The starting design is an 81-residue minibinder that lays two helices and a pair of strands against the epsilon subunit of the F0F1-type ATP synthase from Candidatus Carsonella.

Target: MNVFIISEYNEVFYSDINLVRLFFNKNSFSVMNNHVPTIGRISVISFKKKDKIYLYCLKNAHFIQKKNFLNIICDNYELL

Starting design: NEDDVAALQALLAAIRSKAASKLSGKRGKRILKEYRGFLDDDDDDKIQVVLFDENGNMKIKEIDKSKLSPEQKKALKAALQ

Modelled complex:
């Protein structure tokens, strides 16, 4: 699946992601390709690409997931 | 139900507001086009809305697009205009 994160000043894109874990507070769920279309708030995402684990902290973020895309809009994001 | 549709409408309105106020013109338009596609895709009858209650517990609500009234569909699309 494709992961897109956009903020006022920056944006980042990752392709060929198999699974993304989405966190808000202490709750989490995972999405893959063809997951039921979903919308919500989000604070942290985690995913693996080429044996590297990416962990993004997101400020005031919303996501939409549909088919093979996860689109996130936020005030700011930071790779931890 | 009607409460779940209202929650979806509020999320869409929040996304539109951020895209319009925080993103540059072309970037904002590109993102809103992607989010409008979320509503217009006829391949999926159902949408999940991830909500959080006052205690921070995750609630996943499901909306069946085939059961929405024409007025509800119009209101949801308008939230992203």
């Amino acid at each position: 699946m494709n992961v897109f994160i956009i903020s006022e000043y920056n944006e980042v894109f990752y392709s060929d992601i198999n699974l993304v874990r989405l966190f808000f507070n202490k709750n989490s769920f995972s999405v893959m390709n063809n997951h039921v279309p979903t919308i919500g708030r989000i604070s942290v995402i985690s995913f693996k690409k080429k044996d590297k684990i990416y962990l993004y902290c997101l400020k005031n973020a919303h996501f939409i997931q549909k088919k093979n895309f996860l689109n996130i809009i936020c005030d700011n994001y930071e790779l931890l | 139900n009607e409460d779940d549709v209202a929650a979806l409408q509020a999320l869409l309105a929040a996304i539109r507001s951020k895209a319009a106020s925080k993103l540059s013109g072309k970037r904002g338009k590109r993102i809103l086009k992607e989010y409008r596609g979320f509503l217009d895709d006829d391949d999926d009858d159902k949408i999940q809305v991830v909500l959080f209650d006052e205690n921070g517990n995750m609630k996943i609500k499901e909306i069946d697009k085939s059961k929405l009234s024409p007025e509800q569909k119009k209101a949801l699309k308008a939230a992203l205009q």

The binder's helices cover a largely hydrophobic patch formed by target I39, H62, I64 and I73, while its first strand pairs with the backbone of target P37 and I39. Around the rim, binder side chains form salt bridges with target E11, K66, K67 and D75. Nothing here is measured in a lab: both the structures and the outcomes are computed.

## Positions 15 and 46

What do I15E and K46R do to the starting design? Binder I15, in the first helix, rests on target I39, H62, I64 and I73, while K46, in the first strand, only grazes target V36 and P37.

Predicted affinity falls sharply. E15 hydrogen-bonds to H62 but leaves the other three residues, and R46 stays peripheral. A charge is probably costly in so hydrophobic a site.

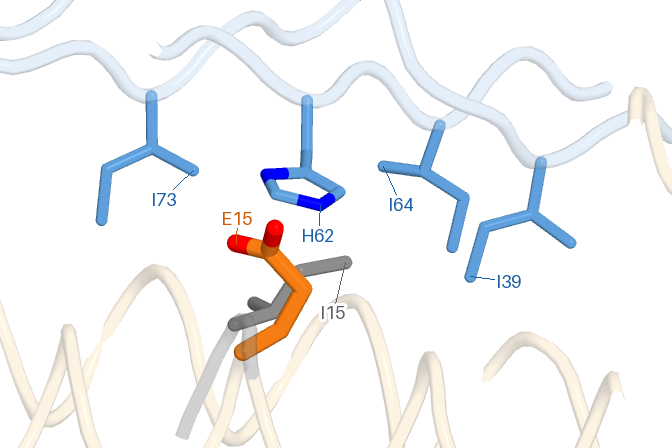
I15E beside target I39, H62, I64 and I73, with the old side chain gray, the new one orange and target residues blue. Only one of the repeated predictions is pictured each time, with dashes for its possible hydrogen bonds; the discussion ignores those that don't recur across predictions.

## Positions 31 and 46

Suppose K46R is paired with I31L instead? Binder I31, in the second helix, lies against target F4 and I6.

The pair is predicted to be neutral, so the starting design remains the current lead. L31 trades F4 for target I73, and R46 reaches target V36. That K46R is tolerated here points to I15E as the previous mutant's problem.

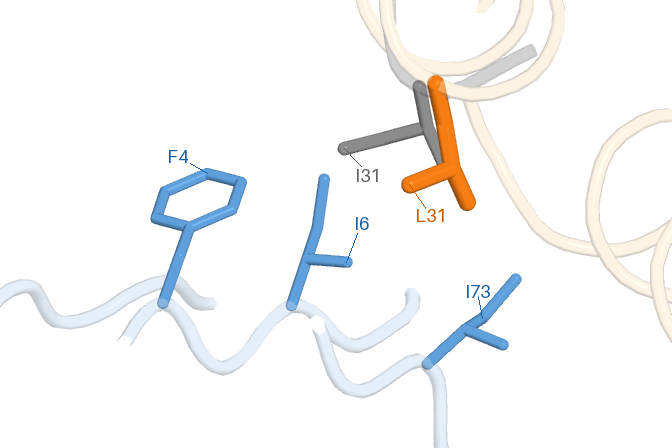
I31L with target F4, I6 and I73.

## Positions 15 and 46 again

How about I15V with K46I? These alter the same isoleucine on the hydrophobic patch and the same outlying lysine.

This mutant scores above the starting design and becomes the current lead. V15 keeps target H62 and I73, while binder Y35 now reaches target I39 and binder I31 reaches I73. I46 makes little contact. The smaller valine may let its neighbors settle closer, though the two replacements cannot be separated.

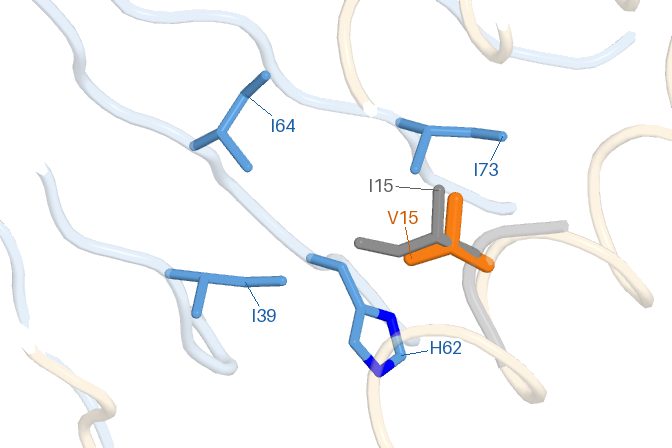
I15V with target I39, H62, I64 and I73.

## Positions 38 and 41

What follows from F38Y and D41Q? Binder F38, in the second helix, sits on target P37, T38, I39 and I64. D41, in the next loop, forms salt bridges with target K66 and K67.

The combination is predicted to be severely damaging. Y38 retains the packing and adds hydrogen bonds to the target backbone, while Q41 hydrogen-bonds to K66 without either salt bridge. The lost charge may matter, or the hydroxyl may fit poorly despite its new bonds.

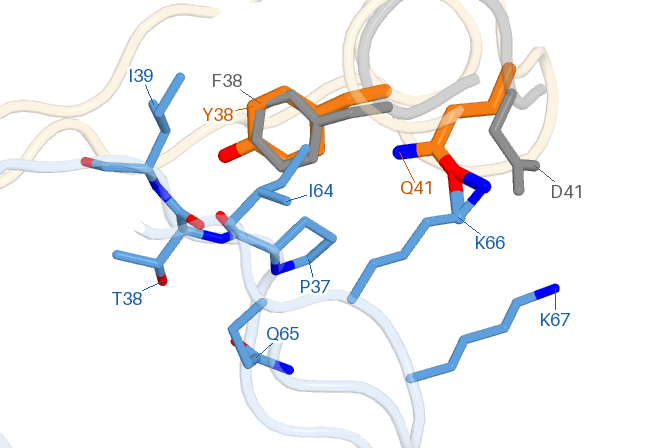
F38Y and D41Q with target P37, T38, I39, I64, K66 and K67.

## Positions 18 and 27

Where do K18H and R27Y take us? Binder K18, in the first helix, lies along target I73 and C74, bonds to the N60 backbone and pairs with D75. R27, in the second, touches target I6, bonds to the backbone of S7, E8 and N10, and pairs with E11.

Predicted affinity falls. H18 keeps a hydrogen bond to D75, and Y27 rests on I6 and E11. Both salt bridges vanish, as does that of binder R30 with E11, and the combined loss may be the cost.

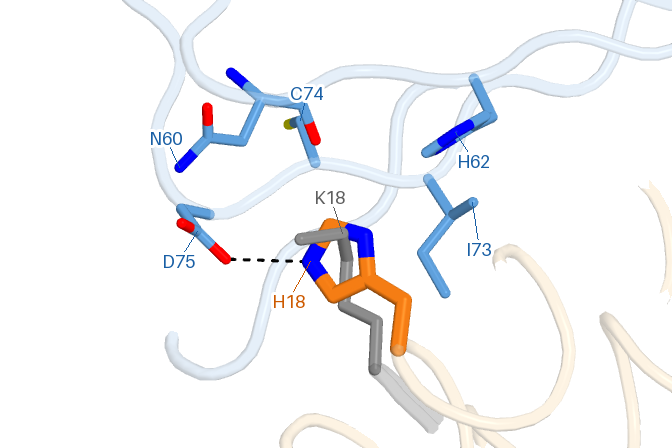
K18H with target N60, H62, I73, C74 and D75.

## Positions 35 and 41

What if D41Q comes with Y35D? Binder Y35, in the second helix, covers target I39 and I64 and bonds to the H62 backbone, while D41 holds the two target lysines.

The mutant scores below the current lead. D35 touches only I64, and Q41 has no lasting contact. Putting a carboxylate on the hydrophobic patch and removing one from beside the lysines could both hurt.

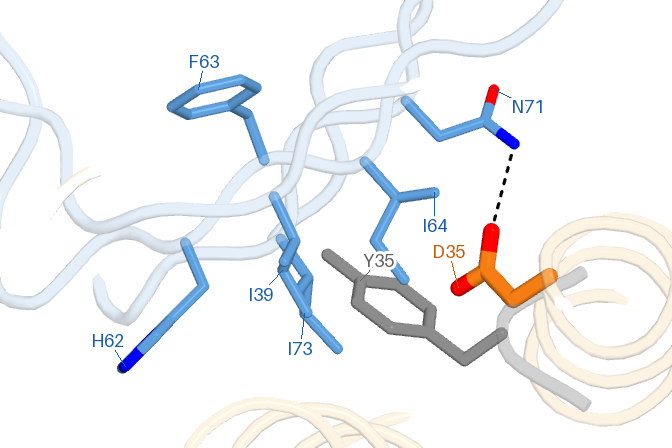
Y35D with target I39, H62, I64 and I73.

## Positions 14 and 23

How do A14F and L23K fare? Binder A14, in the first helix, scarcely reaches target H62. L23, in the loop between the helices, leans on target S7 and I73.

They are predicted to be strongly deleterious. F14 lands on H62, but K23 turns toward target E8 and Y9, and binder R27 loses two backbone hydrogen bonds. The lysine may unsettle the loop, or the ring may crowd H62.

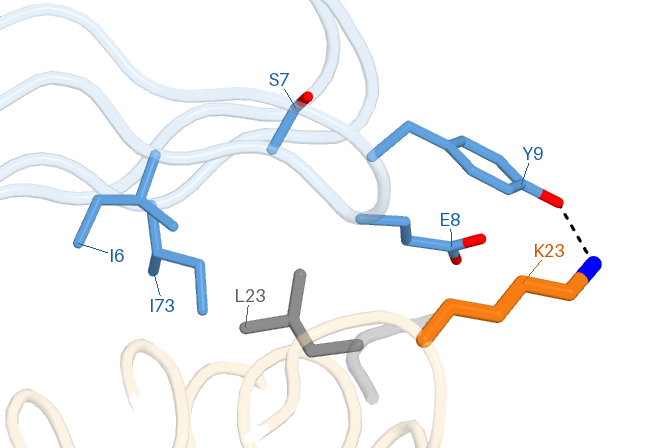
L23K with target I6, S7, E8, Y9 and I73.

## Positions 12 and 23

What about two conservative replacements, L12V and L23I? Binder L12, in the first helix, only brushes target I39, while L23 rests on target S7 and I73.

Predicted affinity drops. V12 remains marginal, and I23 keeps both contacts and adds target I6, so the contacts do not explain the decline. Branching next to the backbone might suit the helix or loop less well.

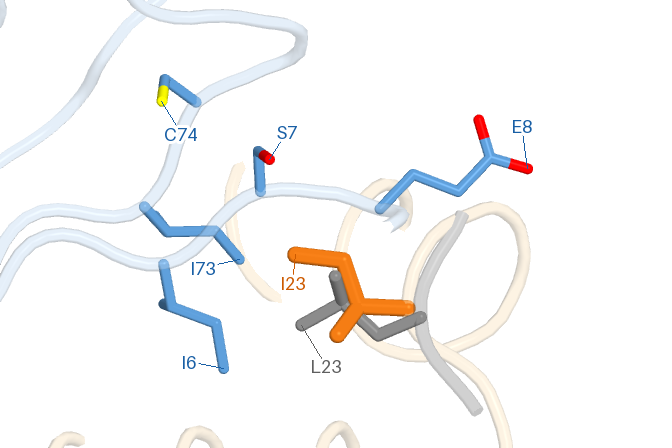
L23I with target I6, S7 and I73.

## Positions 18 and 38

What happens with K18M and F38S? Binder K18 links target N60, I73, C74 and D75, and F38 covers target P37, T38, I39 and I64.

The pair is predicted to be damaging. M18 preserves the packing but has no polar tip for N60 or D75, and S38 hardly reaches the target. Serine probably leaves the ring's site underfilled.

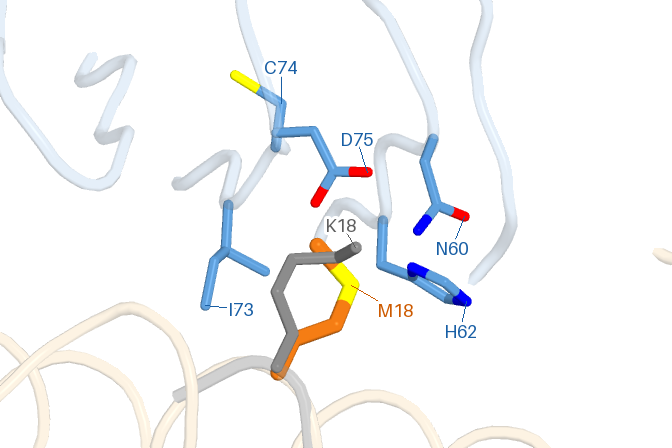
K18M with target N60, I73, C74 and D75.

## Positions 38 and 52

And F38W together with F52E? Binder F38 occupies that site between target P37 and I64, while F52, in the first strand, touches target F24.

These are predicted to be advantageous, and the mutant becomes the current lead. W38 keeps the old contacts, extends to target K66 and hydrogen-bonds to the Q65 backbone. E52 still touches F24 and gains a salt bridge with target R41. Either the broader ring or the new charge pair could be responsible.

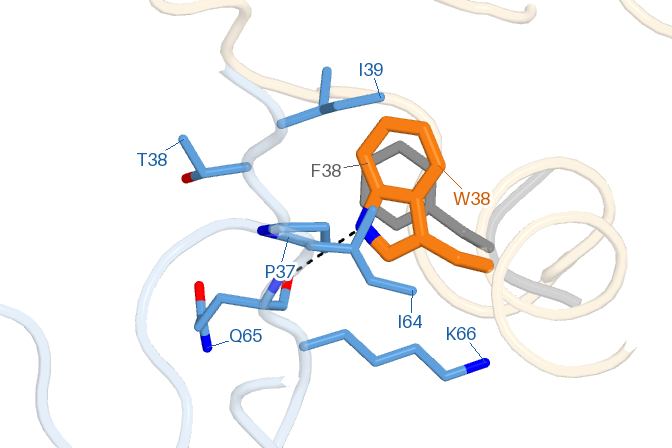
F38W with target P37, T38, I39, I64, Q65 and K66.

## Positions 18 and 27 again

What comes of K18Q and R27V? Binder K18 pairs with target D75, and R27 pairs with target E11 while bonding to the backbone of S7 and E8.

Predicted affinity holds about level, and the current lead stays. Q18 hydrogen-bonds to target N60, H62 and D75, whereas V27 all but leaves the interface. Neither salt bridge seems essential, so their loss alone cannot explain the result for K18H with R27Y.

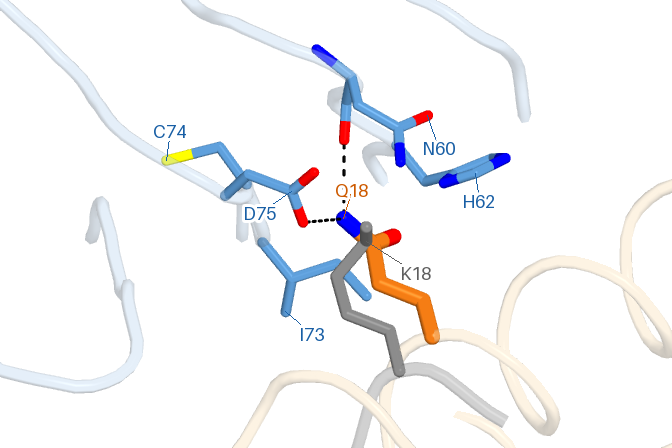
K18Q with target N60, H62, I73 and D75.

## Positions 30 and 52

How does the design respond to R30L and E52Y? Binder R30, in the second helix, pairs with target E11. E52 touches target F24 and pairs with R41.

The replacements are predicted to be tolerated, without displacing the current lead. L30 finds target F4, and Y52 stays on F24. New packing may offset the two lost salt bridges, or exposed charge pairs may simply be worth little here.

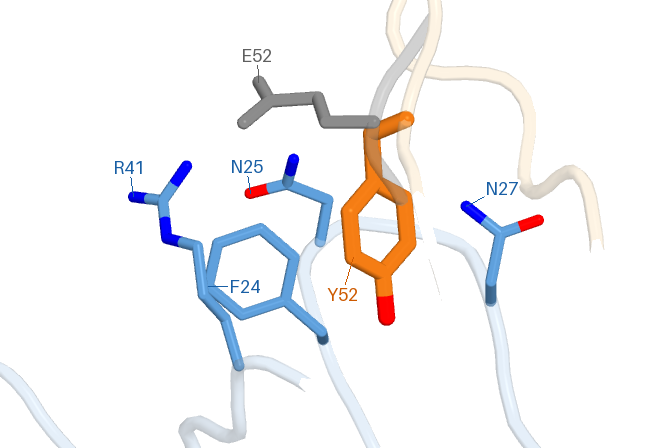
E52Y with target F24, N25, N27 and R41.

## Positions 18 and 52

What would K18W and E52P do? Binder K18 runs across target I73 and C74 to D75, and E52 sits against target F24 and R41.

Predicted affinity rises, making this mutant the current lead. W18 lies on I73 and C74 and hydrogen-bonds to D75. P52 contacts F24 and R41, and binder V50 gains a backbone hydrogen bond with R41. Tryptophan may help by combining a broad surface with a polar group, and proline by extending the strand pairing, but neither is tested alone.

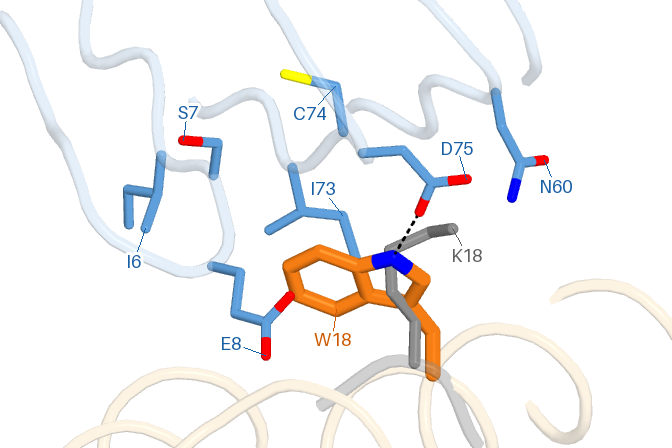
K18W with target N60, I73, C74 and D75.

## Positions 14 and 22

What about A14M and K22R, both in the first helix? Binder A14 is barely in reach of target H62, and K22 skims target E8 and D75.

The mutant scores level with the current lead and is not kept. M14 makes only glancing contact, while R22 forms a salt bridge with D75. Again a charge pair at the rim appears to count for little.

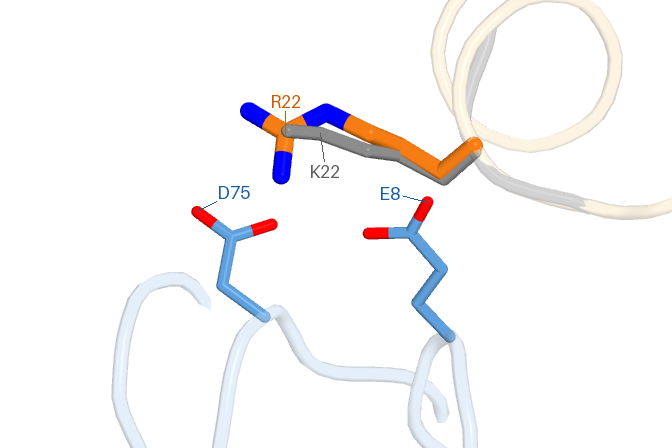
K22R with target E8 and D75.

## Positions 35 and 51

What is the effect of Y35H with L51Y? Binder Y35 spans target I39 and I64, and L51, in the first strand, just grazes target R41.

It is predicted to be deleterious. H35 keeps only I64, as aspartate did, and Y51 finds no stable partner. A smaller, more polar side chain at 35 probably cannot cover both isoleucines.

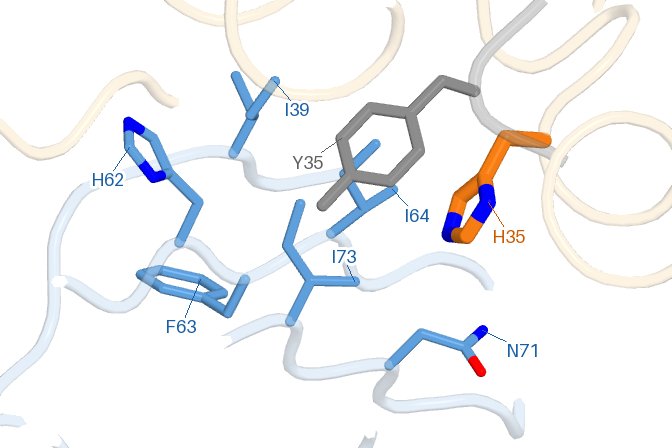
Y35H with target I39, H62, I64 and I73.

## Positions 15 and 47

How do V15M and I47F compare with the current lead? Binder V15 touches target H62 and I73, while I47, in the first strand, lightly brushes target V36 and P37.

They score below it. M15 adds target I39 and I64, and F47 reaches P37, but binder I31 loses target I73 and binder Y35 loses I39. This reverses gains seen with I15V, suggesting that a longer residue at 15 displaces its neighbors.

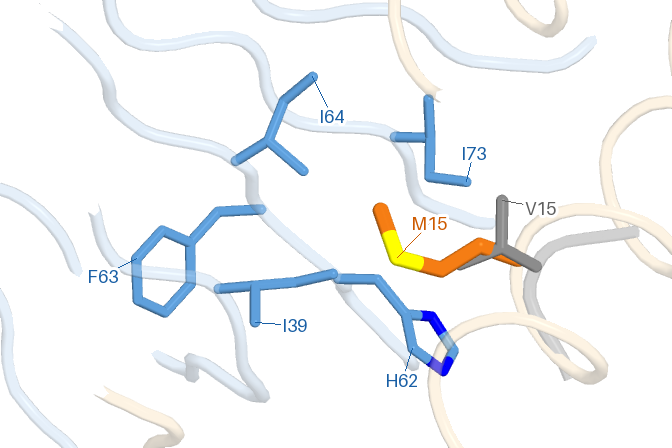
V15M with target I39, H62, I64 and I73.

## Positions 31 and 38

What do I31L and W38T bring? Binder I31 rests on target I73. W38 stretches across target P37, T38, I39, I64 and K66, with two hydrogen bonds to the target backbone.

Predicted affinity declines. L31 keeps I73, but the new threonine only touches I64 and hydrogen-bonds to K66. Since I31L was tolerated earlier, losing the large ring is the likelier cause.

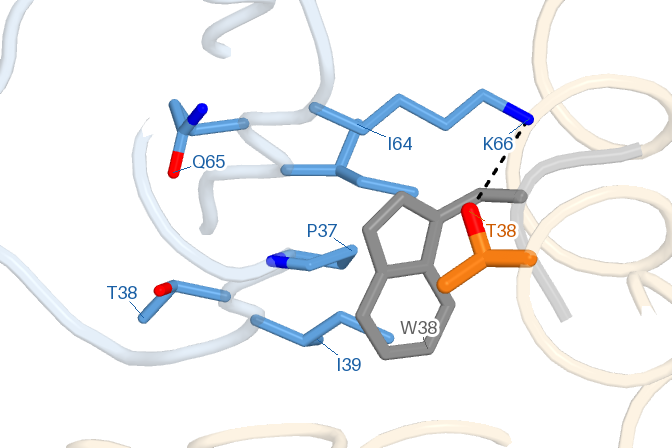
W38T with target P37, T38, I39, I64, Q65 and K66.

## Positions 41 and 50

Where do D41E and V50S leave the design? Binder D41 pairs with target K66. V50, in the first strand, packs against target F29 and F63 and makes backbone hydrogen bonds with I39 and R41.

The two are predicted to be damaging. E41 pairs with both K66 and K67, and S50 preserves the backbone bonds but loses F63. Serine is probably a poor partner for two aromatic rings, although the longer acid could also contribute.

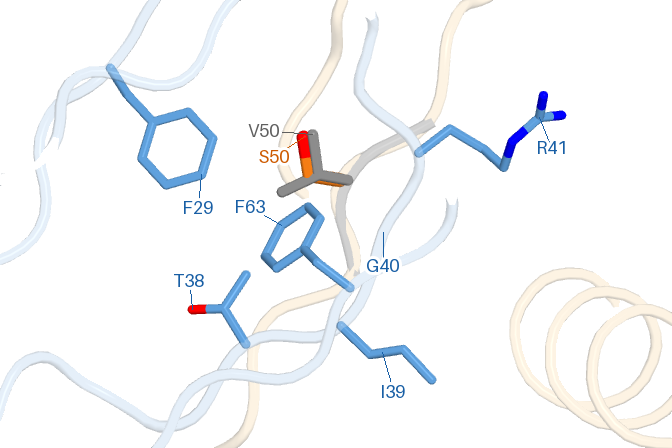
V50S with target F29, I39, R41 and F63.

## What this target wants

The best design is the mutant that introduced K18W and E52P. It differs from the start by I15V, K18W, F38W, K46I and F52P, scores far above it, and has a confidently predicted interface.

Final design: NEDDVAALQALLAAVRSWAASKLSGKRGKRILKEYRGWLDDDDDDIIQVVLPDENGNMKIKEIDKSKLSPEQKKALKAALQ

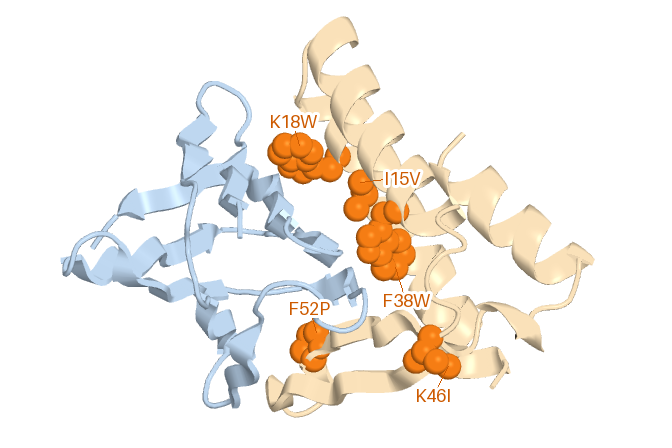
The final complex, with the target pale blue, the binder pale orange and side chains that differ from the start as orange spheres.

The predictions favor close, mostly nonpolar coverage of target I39, H62, I64 and I73, with the caution that every replacement was tested in a pair. On the binder, that means a compact valine at 15, tyrosine at 35, and tryptophans at 18 and 38 that pack broadly and hydrogen-bond to target D75 and the Q65 backbone. Along the paired strand, the predictions favor valine at 50 against target F29 and F63, and proline at 52 beside target F24 and R41. Binder L23 and D41 are best left alone, since every mutant that changes either scores lower.

The predictions disfavor a charged or long side chain at binder position 15, small polar residues at 35, 38 or 50, and tyrosine at 38 together with loss of the acid at 41. Salt bridges to target E11, R41 and D75 appear replaceable, and an added contact is no guarantee of higher predicted affinity.